# An antibody Fv against a Spirochaetaceae coiled-coil protein

The binder covers a helical surface, rich in acidic and basic side chains, on a coiled coil domain-containing protein from Spirochaetaceae. All structures and binding effects here are computed, not measured.

Target: MATREEFIQKLKTKLDDWNANIDELEAQLHKVEEGSREKLQTQIQELKKKRDEARSDLHRVQSASAEAFEDMRDGLELAWDSVSEAFRSALHRFLD

Starting Fv: VH: EVQLVESGGGLVQPGGSLRLSCAASGFTFSVYDMSWVRQAPGKGLEWVSLIYDDGSTEYADSVKGRFIISRDNSKNTLYLQMNSLRAEDTAVYYCARLQVRGSIDVWGQGTTVTVSS VL: DIQLTQSPSFLSASVGDRVTITCRASQGISSGLAWYQQKPGKAPKLLIYGASRLQSGVPSRFSGSGSGTEFKLTISSLQPEDFATYYCQQDYDSPPLTFGQGTRLEIK

Structure prediction before any mutation:
């Protein structure tokens, strides 16, 4: 069973990875055709929103009681897995 | 080639003001938290201030009320407005890019501030 | 606030030596520790984060270990370019960003 501290470190690592992925996608804006640029810009904004919601989750976990943390753990893991999949899909679509 | 380049350092009298700038390039500035860290001559590293990507700010007690950190994401630039300067503010000031984990993965070359009569 | 104390404050060693620098935290910080190298007249450079994770581009002769209150930076075979000042930094309870006082490593 991972401790709260281990869970927090995993989320921080995910957020760092997602920030780097946004950076890669932003760099791609100059390389895609004009018609695809709007689609990529929209995707980047959606990913930034998901990243911001996850950052808010980090603050909630950091301030939560032990009981509140246990109540939210599984839901947060599912939500973050979904965010990771969204990033992986976007990278595949726009960098492959 | 991620880069941070500080400017605006110089000689200033006690009680004076100075504004530092840090130009960022090679990365998406708007998604990173940013910080100023200073180093007095012959001394260690001292955290000064932090600005989050959402614009919220934090300050070391030694500068709170005198220094104002800000950012302009449209210009990829971090600022430090330094007011009511004291001799103990004399240092090299580094611009720093923060990871979410709180480590500093990119440092600028530094700009020197000297507060002297 | 968390205090970080490095030991030794000064170290003289020869090229090829194995060198270990210790950082001790005043309270438990799990694995929330980073190590920086700073050469004279230059900005610091990140070496290790998360106590033991090697930053990209850092030679594999650098390693980090420890958790809780005691952490070590090890250079397995000292090279001429490794003579520098080394700082630890905690990121477990920040801000404030807290640094150790530094360890100066010089050639013998």

H: and L: mark the binder's heavy and light chains, and unprefixed residues are the target's. Numbering is sequential along each chain. Each mutant is compared with the working design, the best so far.

## 1. H:T28K and H:D54E

Q: In CDR-H1, H:T28 hydrogen-bonds to D23; in CDR-H2, H:D54 has no lasting contact. What are H:T28K and H:D54E likely to do to binding?

A: Likely diminish it. The binder shifts: H:K28 pairs with D52, L:R53 pairs with D17, H:V31 leaves R51, and H:E54 stays free. The new salt bridges apparently fail to repay the lost hydrogen bonds to D23.

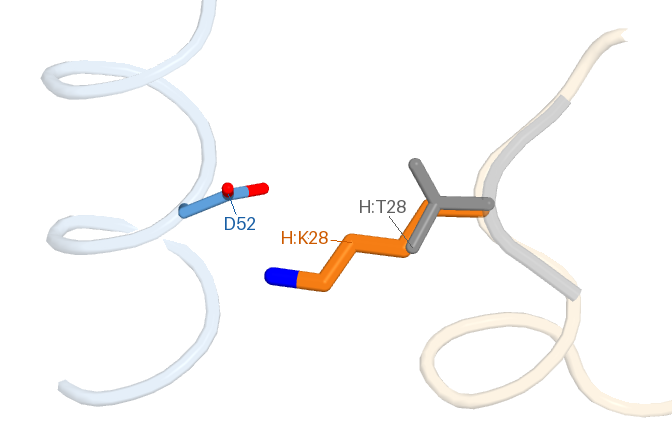
H:T28K with target D52 in blue, the old side chain (gray) overlaid on the pose of the new (orange). Each close-up shows one of several predicted models, with close polar atoms joined by dashes; the description keeps to bonds found in a majority of the models.

## 2. H:V31L and H:Q99Y

Q: H:V31 in CDR-H1 rests against N19 and R51, and H:Q99 in CDR-H3 against D16. What happens to affinity when H:V31L and H:Q99Y are introduced?

A: Predicted affinity falls sharply, and no reliable binding arrangement emerges. Either larger side chain might crowd the helices.

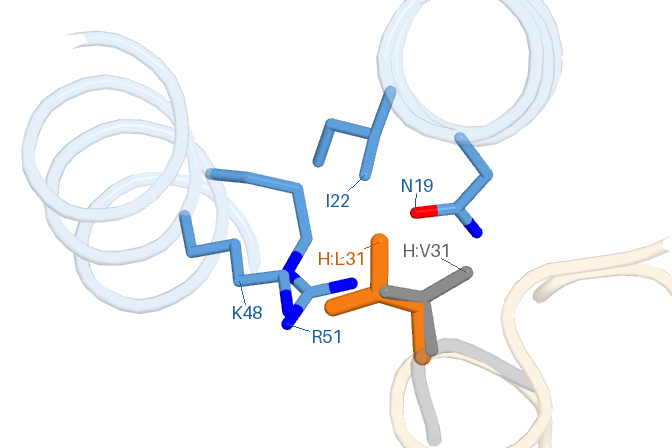
H:V31L, overlaid on the earlier pose, with N19, I22, K48 and R51.

## 3. H:E58D and L:Q55E

Q: Neither H:E58 in CDR-H2 nor L:Q55 in CDR-L2 consistently touches the target. True or false: H:E58D with L:Q55E strengthens binding.

A: True; predicted binding improves greatly, and this becomes the working design. Neither new residue engages the target, and L:Y92 loses its hydrogen bond and packing with E5, so these contacts do not explain the gain.

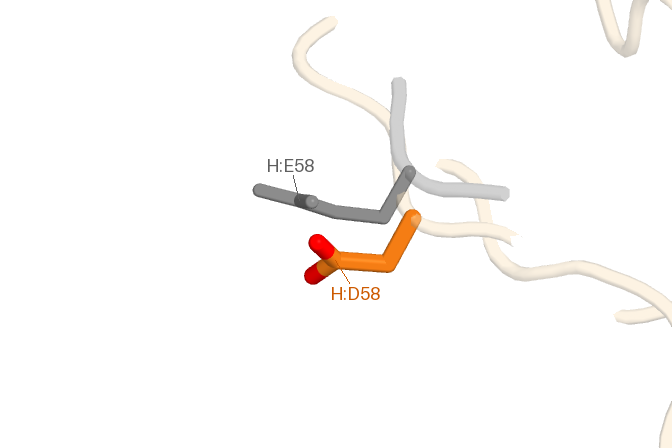
H:E58D, with no target residue near enough to draw.

## 4. H:V31Y and H:R97I

Q: H:V31 lies against N19 and R51, its backbone hydrogen-bonding to R51. H:R97 in CDR-H3 forms a salt bridge with D23. What are H:V31Y and H:R97I likely to do to binding?

A: Likely diminish it greatly; the binder's placement becomes uncertain. Tyrosine, like leucine, may be too large at H:31, and isoleucine has no charge to offer D23.

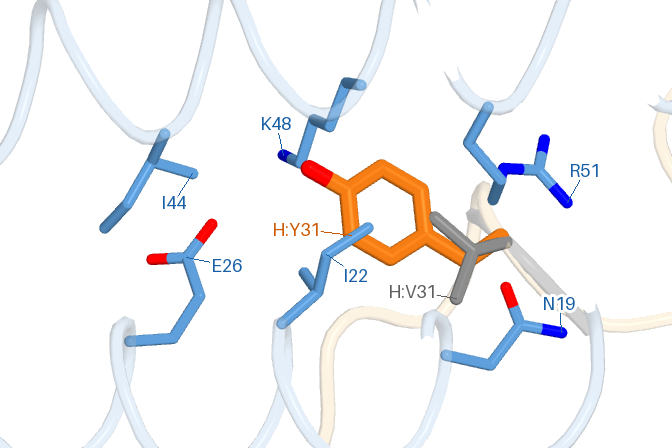
H:V31Y, overlaid on the earlier pose, with N19, I22, K48 and R51 among its neighbours.

## 5. H:T28S and H:D33L

Q: H:T28 touches I22 and hydrogen-bonds to D23, while H:D33 in CDR-H1 pairs with R55. What happens to affinity when H:T28S and H:D33L are introduced?

A: Predicted affinity drops steeply, with no dependable model of the complex. Serine keeps the hydroxyl but lacks threonine's methyl, and leucine cannot form a salt bridge. Either loss could matter.

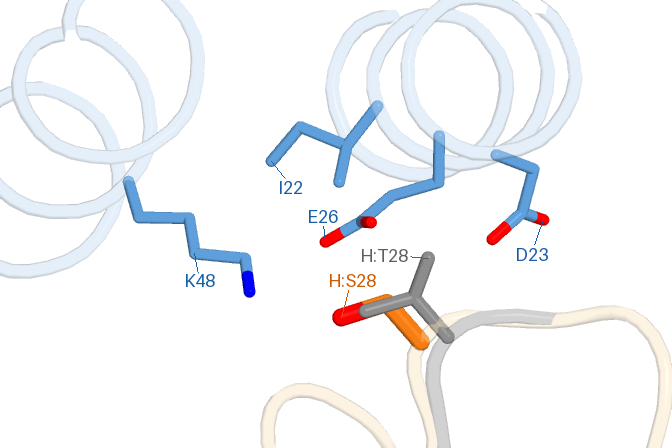
H:T28S, overlaid on the earlier pose, with I22, D23, E26 and K48.

## 6. H:D53E and L:Y92N

Q: H:D53 in CDR-H2 bridges R51 and R55, close to the like-charged D52. L:Y92 in CDR-L3 grazes E5. True or false: H:D53E with L:Y92N strengthens binding.

A: False; predicted binding gets much weaker. H:E53 lies against R55 and pairs with it but loses R51, and L:N92 holds no contact. H:T28 also leaves I22, and H:V31 leaves N19. Charge alone seems insufficient at H:53, where aspartate's shorter reach may suit both arginines.

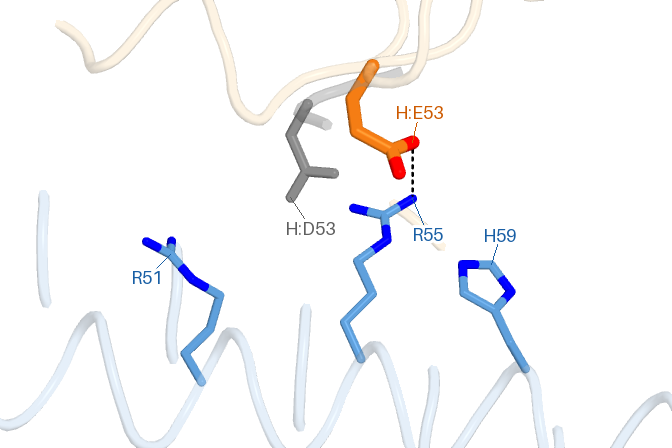
H:D53E with R51, R55 and H59.

## 7. H:Y32Q and H:R101F

Q: H:Y32 in CDR-H1 covers N19 and hydrogen-bonds to D23. H:R101 in CDR-H3 holds D16 through packing, a salt bridge and a backbone hydrogen bond. What are H:Y32Q and H:R101F likely to do to binding?

A: Likely diminish it severely, leaving the docking unresolved. Glutamine lacks tyrosine's broad ring, and phenylalanine cannot balance D16's charge; both are plausible causes.

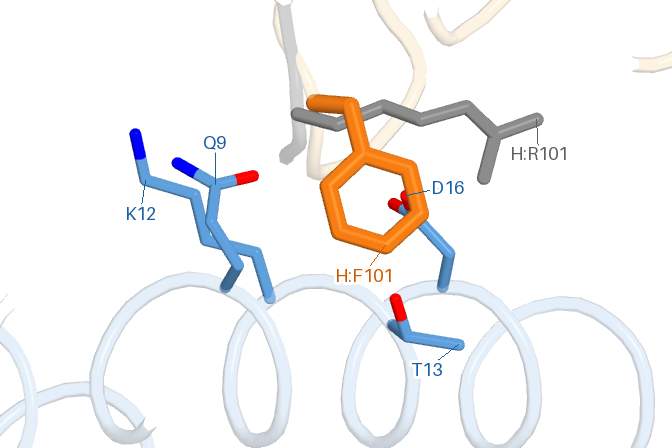
H:R101F, overlaid on the earlier pose, with Q9, K12, T13 and D16.

## 8. H:F27V and H:R97N

Q: H:F27 in CDR-H1 only brushes D23, the salt-bridge partner of H:R97. What happens to affinity when H:F27V and H:R97N are introduced?

A: Predicted affinity falls sharply, and the model cannot place the binder reliably. Asparagine, like isoleucine, removes the charge at H:97. Phenylalanine at H:27 commonly supports CDR-H1 from within, so valine might also unsettle that loop.

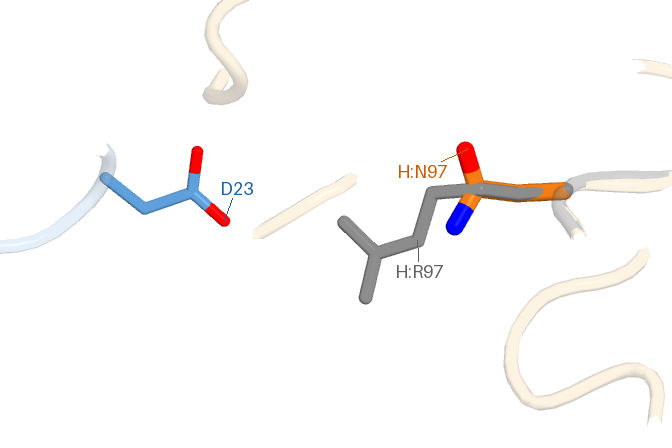
H:R97N, overlaid on the earlier pose, with D23.

## 9. H:F27L and H:Y32I

Q: H:F27 skims D23, while H:Y32 lies over N19 and D23 and hydrogen-bonds to the latter. True or false: H:F27L with H:Y32I strengthens binding.

A: False; predicted binding is much weaker, with no trustworthy arrangement. Hydrophobicity may be no substitute for these rings, and isoleucine also lacks tyrosine's hydroxyl.

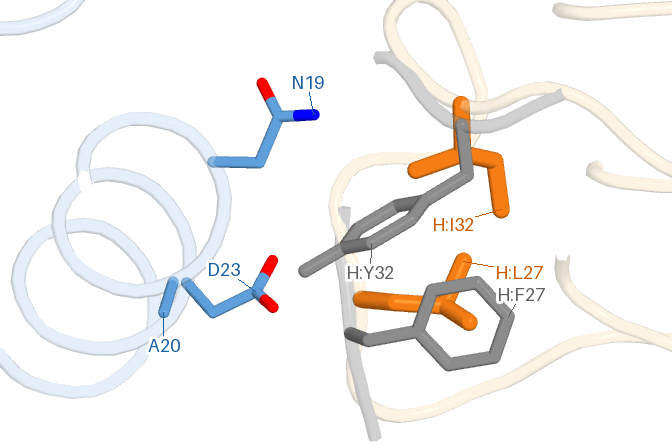
H:Y32I and H:F27L, overlaid on the earlier pose, with N19, A20 and D23.

## 10. H:Y52K and H:D53N

Q: H:Y52 in CDR-H2 lightly touches R55, and H:D53 pairs with R51 and R55. What are H:Y52K and H:D53N likely to do to binding?

A: Likely diminish it greatly; the complex is left ill defined. Asparagine keeps aspartate's size without its charge, while lysine adds a positive charge that the arginines probably repel.

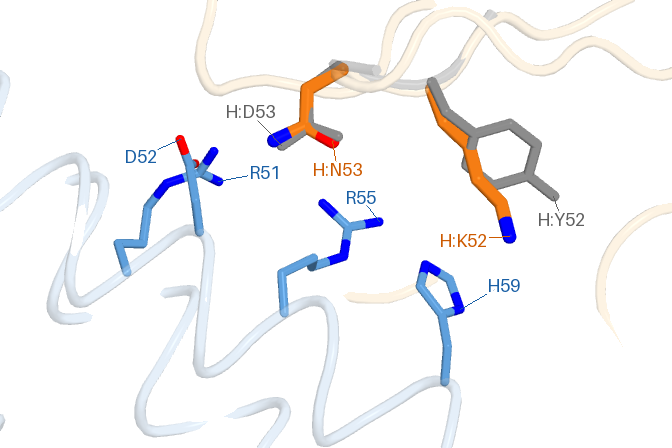
H:D53N and H:Y52K, overlaid on the earlier pose, with R51, D52, R55 and H59.

## 11. H:F27N and H:V100R

Q: H:F27 just reaches D23. H:V100 in CDR-H3 nestles among K12, L15, D16 and R55, its backbone hydrogen-bonding to D16. What happens to affinity when H:F27N and H:V100R are introduced?

A: Predicted affinity drops steeply, and no convincing placement appears. Arginine is probably too long for valine's niche and faces like charges there. H:27 again loses its ring.

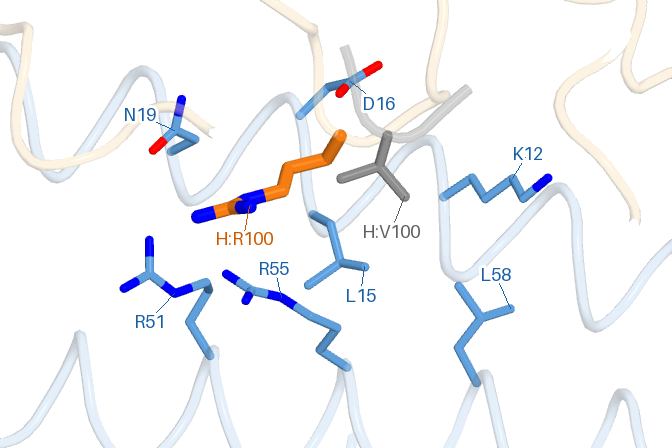
H:V100R with K12, L15, D16 and R55 among its neighbours.

## 12. H:S30E and L:D91G

Q: H:S30 in CDR-H1 grazes K48, and L:D91 in CDR-L3 has no persistent contact. True or false: H:S30E with L:D91G strengthens binding.

A: True; predicted binding improves, and both substitutions join the working design. H:E30 forms a salt bridge with K48 despite the nearby E26. L:G91 stays free, but L:Y92 now hydrogen-bonds to R55, and L:D93 pairs with K12 and hydrogen-bonds to Q62. Glycine's flexibility may let CDR-L3 settle, though either substitution could account for the gain.

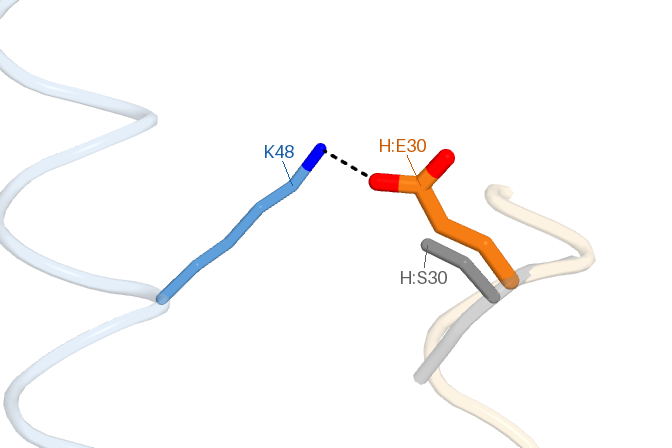
H:S30E with K48.

## 13. H:D53S and H:R101Y

Q: H:D53 forms salt bridges with R51 and R55, as H:R101 does with D16. What are H:D53S and H:R101Y likely to do to binding?

A: Likely diminish it severely, with the binder's position in doubt. Hydroxyls can hydrogen-bond, but they probably cannot replace these complementary charges.

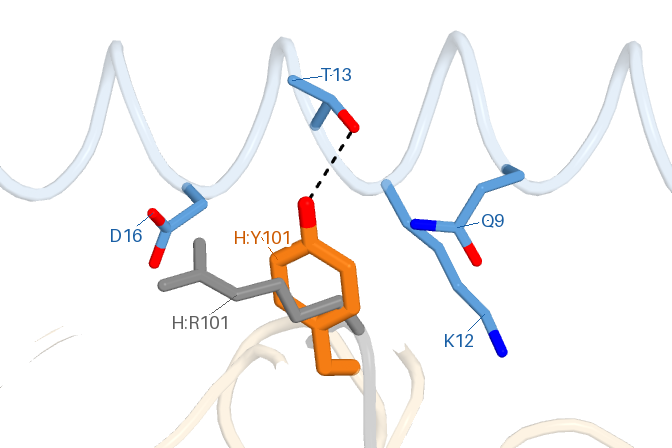
H:R101Y with Q9, K12, T13 and D16.

## 14. H:D53I and L:S30E

Q: H:D53 pairs with R51 and R55, and L:S30 in CDR-L1 rests against E5. What happens to affinity when H:D53I and L:S30E are introduced?

A: Predicted affinity falls sharply. H:I53 merely leans on R55, and L:E30 presses its negative charge against E5. Hydrogen bonds from H:V31 to R51 and from L:D93 to Q62 disappear. Lost attraction and added repulsion may both contribute.

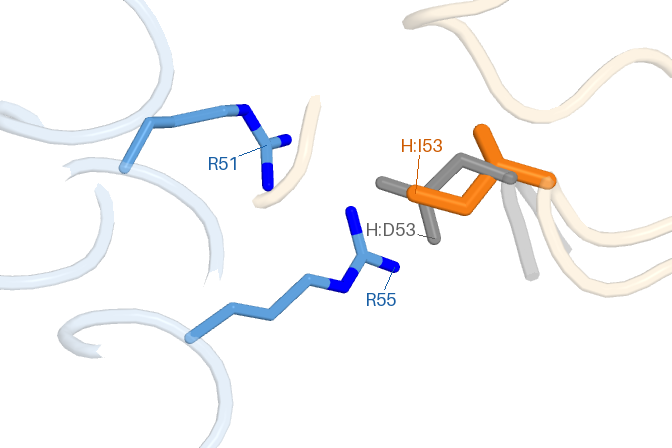
H:D53I with R51 and R55.

## 15. H:V100L and L:S30P

Q: H:V100 fits against K12, L15 and D16, and L:S30 against E5. True or false: H:V100L with L:S30P strengthens binding.

A: False; predicted binding gets much weaker. H:L100 keeps K12, L15 and the backbone hydrogen bond to D16 but no longer packs against D16, and L:P30 leaves E5. H:R101 gains a salt bridge with D17, while H:T28 loses E26, H:V31 its hydrogen bond to R51, and H:D53 its pairing with R51. Leucine's bulk or proline's rigidity may disturb the fit.

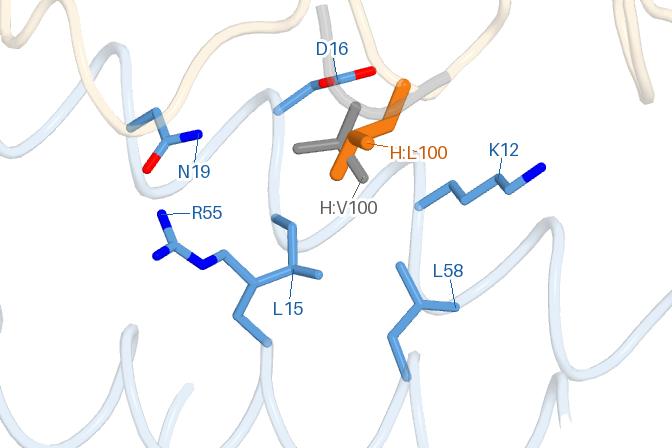
H:V100L with K12, L15, D16, N19, R55 and L58.

## What this target wants

The best design, mutant 12, carries H:S30E, H:E58D, L:Q55E and L:D91G. It is predicted to bind much better than the start, with a confidently modelled interface.

Final Fv: VH: EVQLVESGGGLVQPGGSLRLSCAASGFTFEVYDMSWVRQAPGKGLEWVSLIYDDGSTDYADSVKGRFIISRDNSKNTLYLQMNSLRAEDTAVYYCARLQVRGSIDVWGQGTTVTVSS VL: DIQLTQSPSFLSASVGDRVTITCRASQGISSGLAWYQQKPGKAPKLLIYGASRLESGVPSRFSGSGSGTEFKLTISSLQPEDFATYYCQQGYDSPPLTFGQGTRLEIK

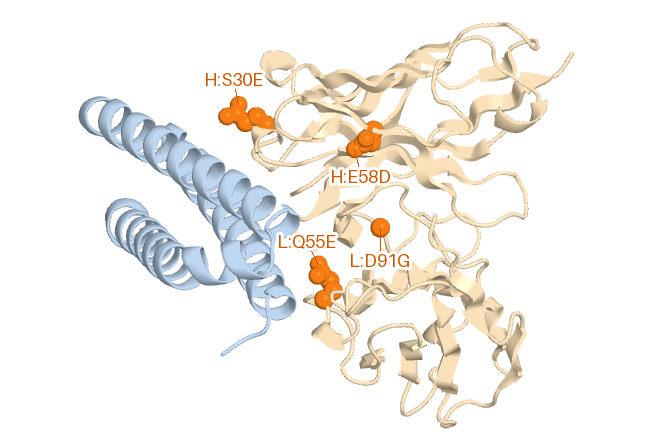
The final complex, target pale blue and binder pale orange, with changed side chains as orange spheres.

Substitutions came in pairs, so preferences at single positions are inferences. The predictions favor matching local charge: aspartate at H:53 for R51 and R55, acids at H:33 for R55, H:30 for K48 and L:93 for K12, and arginine at H:101 for D16. Arginine also seems preferred at H:97, although its pairing with D23 is not among the final contacts.

They favor compact valines at H:31 and H:100, threonine at H:28 and tyrosine at H:32 for D23, and tyrosine at L:92 for R55, with H:F27, H:Q99 and L:S30 retained. They argue against enlarging the valines, removing CDR-H1's aromatic rings, neutralizing the paired charges, lengthening H:D53, or placing an acid at L:30 against E5.